Interface mutations in a minibinder against a pyridoxamine 5'-phosphate oxidase family protein

The binder covers a surface made of an exposed strand, neighboring loops, a polar helix start and a largely hydrophobic patch at the end of another helix. This surface belongs to the target, a pyridoxamine 5'-phosphate oxidase family protein from the Terrabacteria group.

Target sequence: MHLTNIKKRRRNVAKLTEEMKALIANQQAFIATASPEGAPNIATKGSTRVFDDEHILFFELTGGHTWENLQKNPKIAIAVVDRSKMQGYRFVGTAEIITTGELYAAAQKLAETLKIPIPPKAAVKVKVEEIYNLGRGGQKVS

Starting minibinder, 83 residues: GERELPADAPTAVGDTFTLEVDGEERTFEIVEVFFSDRDDPDDPDAPAIYLMTVRDVETGKEYRLVLERLDGRVTVPLFEPLN

The two are predicted to dock like this:
């Protein structure tokens, strides 16, 4: 019952501002996932980029803990920080695993450009559900 | 050509490493890291990928480089001049 109430309170999709999009495009993303038991993981995913106003995309090229966690738990957080400006945001949402179609083909193209000898695991499309400020003097993003 | 580095090869800006280029060992400094995929930096068997700009310390010439950790080996599958 309380999980259902949390979903109701958080059903509004957060919209990415131009400032957030610039940070996503220009800063290293740190991606947090967890096993079903709650064991946390943080990874870098260099392919992280804006998909649209409500989604962030990255490509899972090699696998590892992020990939293993997302197979069993779609919850995800993404942080981007520009330390030089003391700007940052944390994006909280759910991941969709995509293994066919145009988004997967984009992952394959990146892997070919980087000379990665194994096929990508997936394109990962993240629906952004909540956004939190991480910058100096940070304020709640509503 | 694919090249190989030691398992503990550096990946931080400012660090140096050597590669054989045209039969000579050349020293390179890491100038910038544009891209990294890394899930577990302390596990030598975990895969990792880096895209870097490196500079030949003697000539100042810059190169685009992919450094790849796979199966406990560190290789450089992409190494090309910038321009």
């Amino acid at each position: 019952m309380h999980l259902t109430n949390i979903k109701k309170r958080r059903r509004n999709v957060a919209k990415l501002t131009e400032e957030m999009k610039a940070l996503i495009a220009n800063q290293q993303a740190f991606i947090a996932t967890a096993s079903p038991e709650g064991a946390p993981n943080i990874a870098t995913k260099g392919s992280t980029r804006v998909f649209d106003d409500e989604h962030i995309l990255f490509f899972e090229l090699t696998g590892g803990h992020t990939w293993e966690n997302l197979q069993k738990n779609p919850k995800i957080a993404i942080a981007v920080v520009d330390r030089s400006k003391m700007q940052g945001y944390r994006f909280v949402g759910t991941a969709e695993i995509i293994t066919t179609g145009e988004l997967y083909a984009a992952a394959q193209k990146l892997a070919e450009t980087l000379k990665i000898p194994i096929p990508p695991k997936a394109a990962v499309k993240v629906k952004v559900e909540e956004i939190y400020n991480l910058g100096r003097g940070g304020q709640k993003v509503s | 050509g694919e090249r190989e580095l030691p398992a503990d090869a550096p990946t931080a800006v400012g660090d140096t490493f050597t590669l054989e280029v045209d039969g000579e060992e050349r020293t390179f400094e890491i100038v910038e890291v544009f891209f990294s995929d890394r899930d577990d930096p302390d596990d030598p068997d975990a895969p990792a990928i880096y895209l870097m700009t490196v500079r030949d310390v003697e000539t100042g010439k810059e190169y685009r480089l992919v450094l790849e950790r796979l199966d406990g080996r560190v290789t450089v599958p992409l190494f090309e001049p910038l321009n």

The binder's second strand pairs with the backbone of target T44 and G46, and the following loop reaches target H65 and T66. All structures, and all effects on binding, are computed rather than measured. Each candidate is made from the best design so far and compared with it.

S36L replaces a second-strand serine that hydrogen-bonds to target Q28 and T44. The candidate is predicted to bind better and becomes the best design so far. Leucine keeps the backbone bond to target G46 and packs against G46, S47 and L61, suggesting that nonpolar contact is worth more here than the serine's hydrogen bonds.

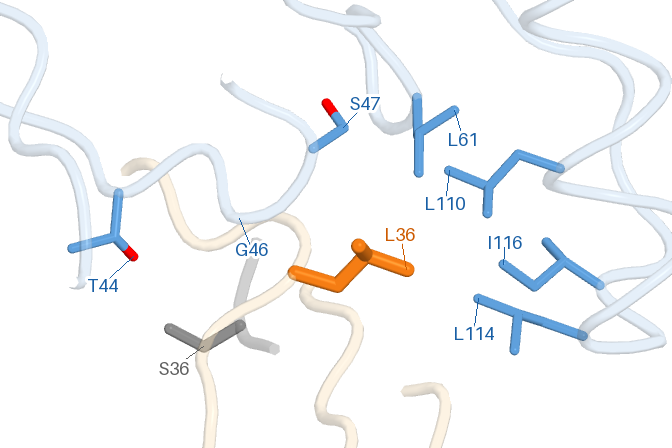
S36L near target G46, S47 and L61, with the old side chain gray, the new one orange and target residues blue. Only one of the repeated predictions is pictured each time, with dashes for its possible hydrogen bonds; some don't hold up in repeat predictions, and the text doesn't count them.

L36F/E68Q enlarges that leucine and neutralizes a fourth-strand glutamate resting on target P117. Predicted binding is essentially unchanged, and neither mutation is kept. The phenylalanine trades target L61 for L110 and L114, while the glutamine only grazes I116 and P117, so gains and losses may cancel.

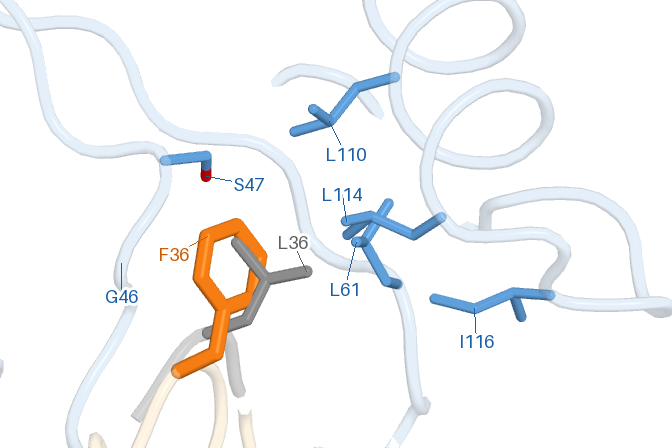
L36F beside target L61, L110 and L114.

D39Q alters a loop aspartate that forms a salt bridge with target K45 and hydrogen bonds with N41, T66 and the backbone of H65 and T66. The calculation strongly disfavors it. No reliable pose emerges, but a short, charged side chain probably fits this helix start in a way that a longer, neutral one cannot.

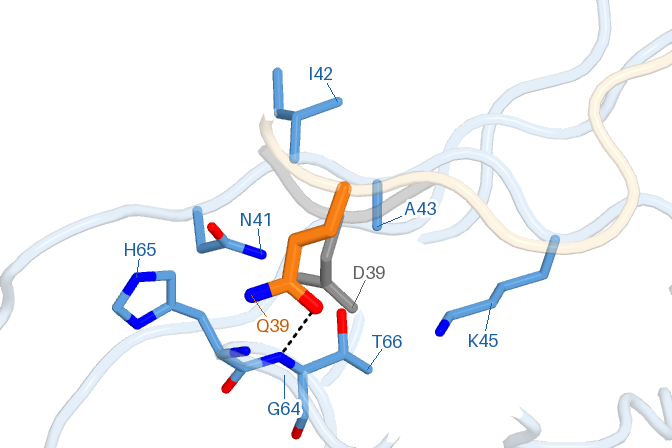
D39Q among target N41, K45, H65 and T66.

V66F/E68W puts aromatic rings at fourth-strand positions that touch target L114 and P117, respectively. Predicted affinity is lower. The rings find no new partners, and binder L36 loses contact with target S47 and L61, perhaps because the added bulk shifts the binder.

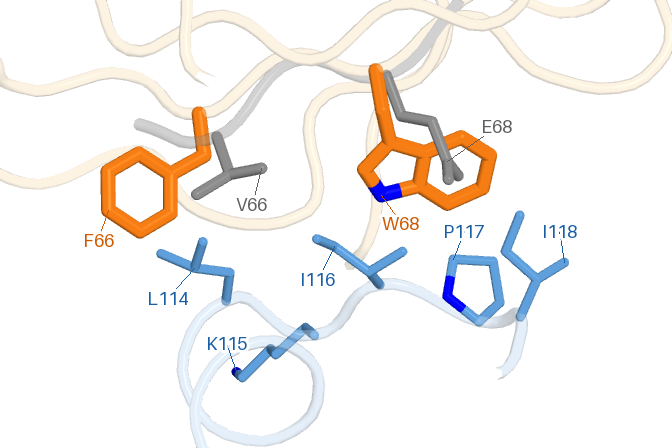
V66F/E68W with target L114 through I118.

P47S/L70T replaces a loop proline lying against target T62 and a fourth-strand leucine against I118. The calculation shows no clear preference, so the best design so far stands. Serine still touches target T62, whereas threonine makes no lasting contact, which suggests that the I118 contact contributes little.

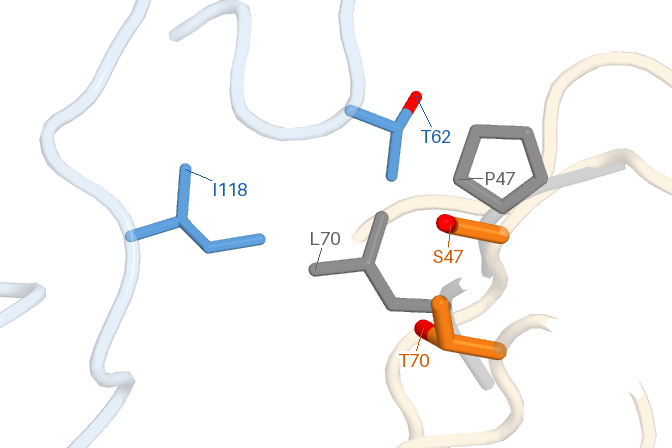
P47S/L70T near target T62 and I118.

F35H/D40Y changes a second-strand phenylalanine packed against target Q28 and T44, and a loop aspartate hydrogen-bonded to H65. Predicted binding is improved, and both mutations are carried forward. Histidine preserves the packing and adds a hydrogen bond to target T44. Tyrosine leaves target H65 for I42, where it packs and makes a backbone bond. This pair alone cannot show which change matters.

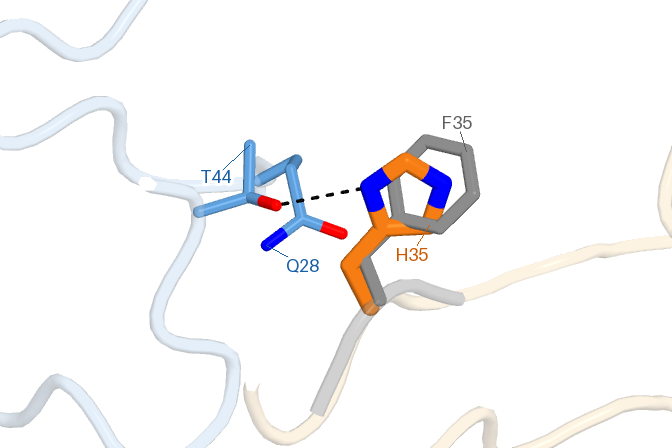
F35H beside target Q28 and T44.

H35F returns the histidine at target Q28 and T44 to phenylalanine, leaving binder Y40 in place. This candidate is predicted to bind more weakly. The ring still packs but cannot hydrogen-bond to target T44. The reversal isolates a benefit of histidine, most likely that bond.

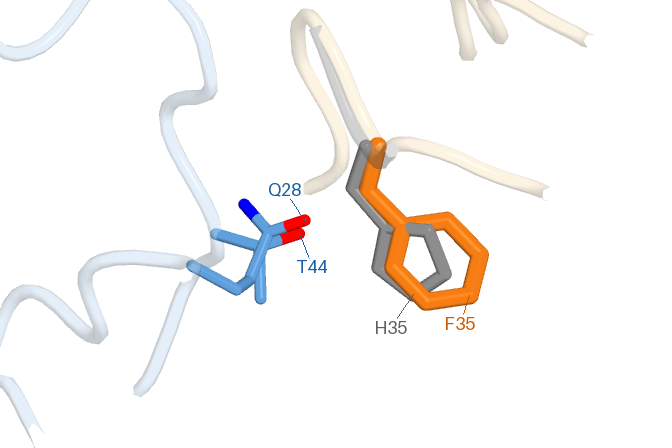
H35F beside target Q28 and T44.

D39H/I49F replaces the aspartate bridging to target K45 and a third-strand isoleucine touching L61, T62 and I116. Predicted affinity is far lower, and the binder cannot be placed with confidence. Loss of the carboxylate is a likely cause, given D39Q, although the larger residue at binder position 49 may contribute.

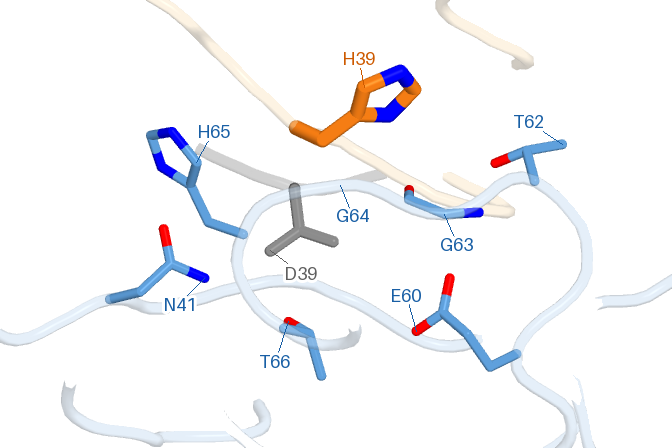
D39H near target N41, E60, H65 and T66.

R38V/E68L changes a second-strand arginine, bonded through its backbone to target T44, and the glutamate on P117. The calculation favors the pair, which joins the best design so far. Valine keeps the backbone pairing and leucine stays on target P117, so the contacts do not explain the gain. Valine's preference for strands or leucine's nonpolar match to proline could be responsible.

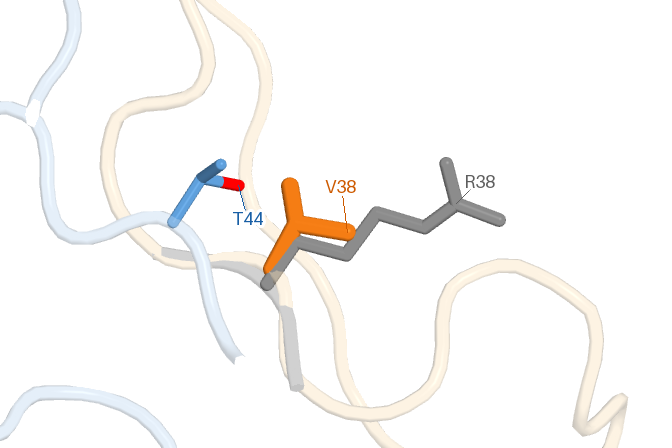
R38V next to target T44.

L68W/P77E replaces the leucine on target P117 and a loop proline against K115. Predicted binding is reduced, even though the glutamate forms a salt bridge with target K115. Tryptophan remains on target P117, while binder F79 takes over from L78 against target L114 and K115. Both candidates with W68 fare worse, hinting at excess bulk, but neither tests it alone.

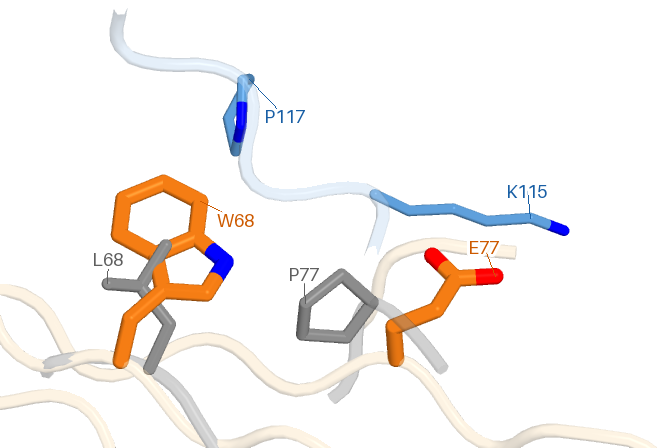
L68W/P77E with target K115 and P117.

Y40D restores aspartate in place of a tyrosine that now only brushes target N41 and I42. Predicted affinity is about the same, and tyrosine stays. The aspartate regains its hydrogen bond to target H65 to no evident advantage, consistent with histidine having supplied the gain in F35H/D40Y.

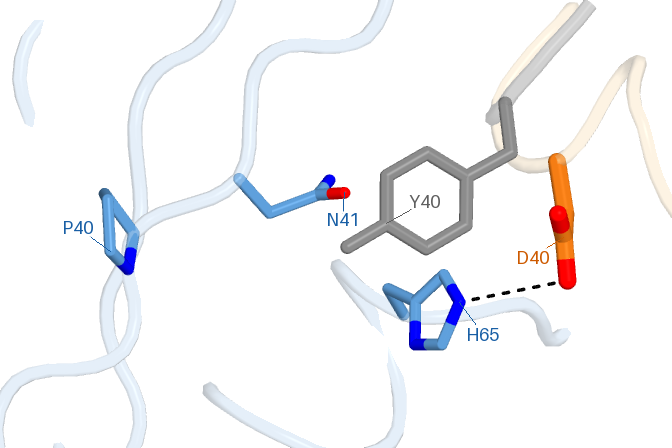
Y40D near target P40, N41 and H65.

H35N/D37I alters the histidine at target Q28 and T44, and a second-strand aspartate that forms a salt bridge with K45 and hydrogen bonds with L61 and T62. The candidate is predicted to bind worse. Asparagine loses the ring's packing, isoleucine touches only target L61, and binder D39 also loses its salt bridge. The thinner polar network probably matters, though the two effects cannot be separated.

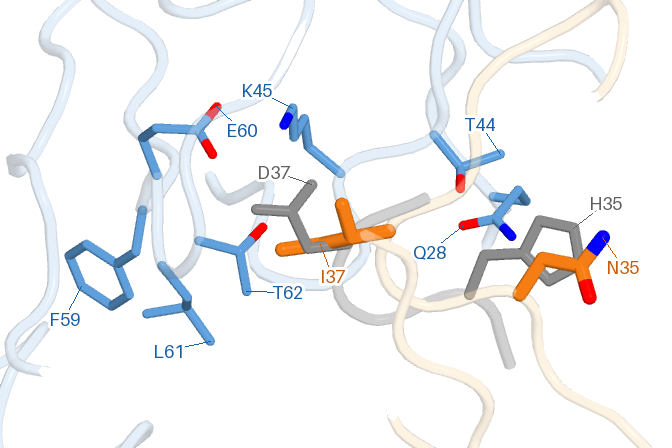
H35N/D37I among target Q28, T44, K45, L61 and T62.

V38N/Y40S replaces the valine paired with target T44 and the tyrosine near N41 and I42. It is disfavored by the calculation. Backbone pairing persists and serine hydrogen-bonds to target H65, so the contacts offer no clear cause. Asparagine may support the strand less well than valine.

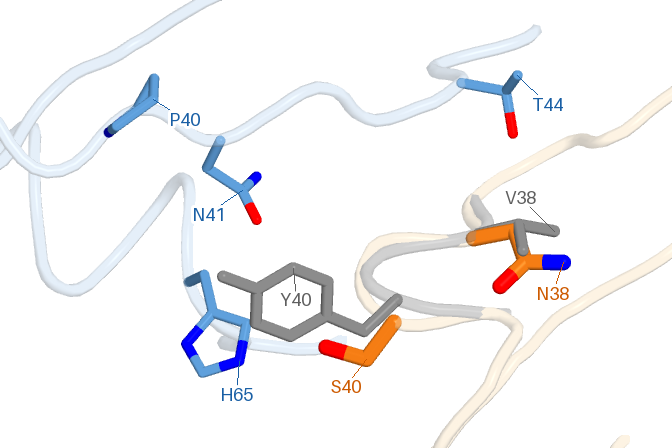
V38N/Y40S with target N41, T44 and H65.

V66N puts a polar amide where valine packs against target L114. Predicted binding is reduced. Asparagine exchanges that packing for a hydrogen bond to the L114 backbone, and binder H35 loses its side-chain bond to target T44 and its pairing with G46. A nonpolar contact here seems to help seat the binder.

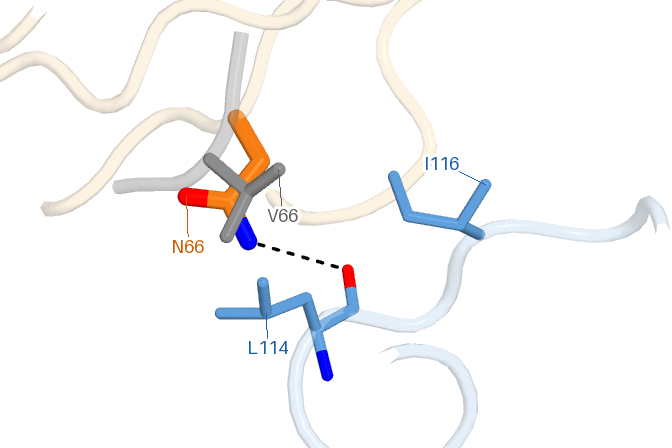
V66N beside target L114 and I116.

D39I/Y40T changes the aspartate held by target N41, K45, H65 and T66, along with the loosely contacting tyrosine. This candidate is predicted to bind much more weakly. Threonine packs and pairs with target I42, but isoleucine merely rests against N41 and H65. The missing salt bridge and hydrogen bonds probably explain the loss, in line with the other replacements of binder D39.

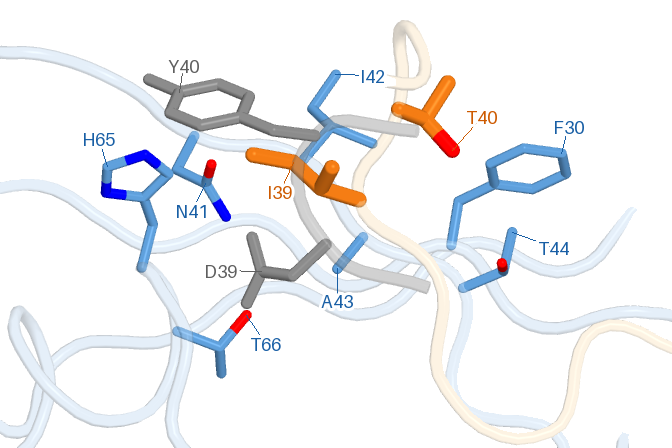
D39I/Y40T among target N41, I42, H65 and T66.

L36E/L68K puts charges in place of the leucines touching target L61 and P117. Predicted affinity is much lower. Glutamate lies against target G46 and L114, lysine moves to I116, and binder H35 loses its side-chain bond to target T44. Neither charge finds a salt bridge, so shedding water against these nonpolar surfaces is probably costly for one or both.

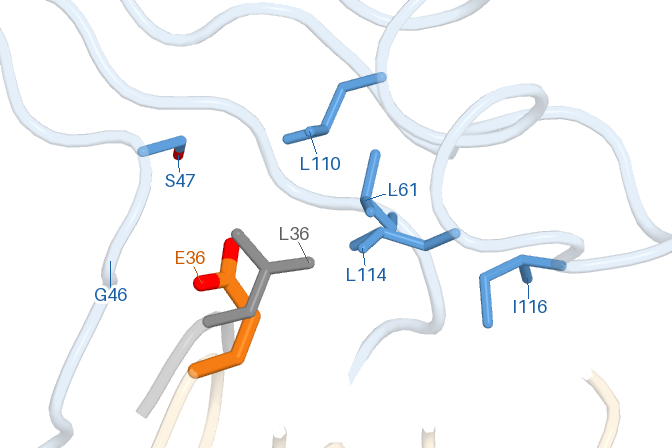
L36E near target G46, L61 and L114.

The best design overall carries F35H/S36L/R38V/D40Y/E68L. It is predicted to bind far more tightly than the start, and its interface is modelled with confidence.

Final sequence: GERELPADAPTAVGDTFTLEVDGEERTFEIVEVFHLDVDYPDDPDAPAIYLMTVRDVETGKEYRLVLLRLDGRVTVPLFEPLN

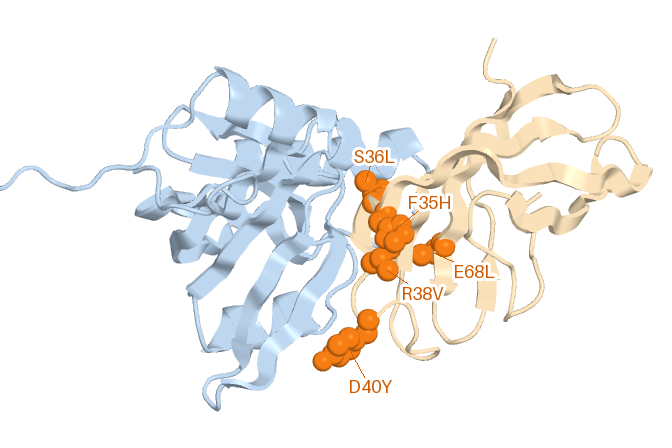
The final complex, with the target pale blue, the binder pale orange and side chains that differ from the start as orange spheres.

The predictions favor a binder strand that pairs with target T44 and G46, followed by an aspartate at position 39 that engages target N41, K45 and the helix start at H65 and T66. Every candidate lacking this aspartate fares far worse. Along the strand, they favor histidine at 35, which both packs and hydrogen-bonds, and a hydrophobic residue such as leucine at 36. Aspartate at 37 and valine at 38 are supported only by paired mutations.

Toward target L114 and P117, the predictions favor modest nonpolar side chains: valine at binder position 66 and, less certainly, leucine at 68. Binder position 40 accepts tyrosine or aspartate, and 47 and 70 appear tolerant. Beyond keeping D39, the calculations argue against a polar amide at binder position 66, large aromatics at 66 and 68 together, and charges replacing both leucines at 36 and 68.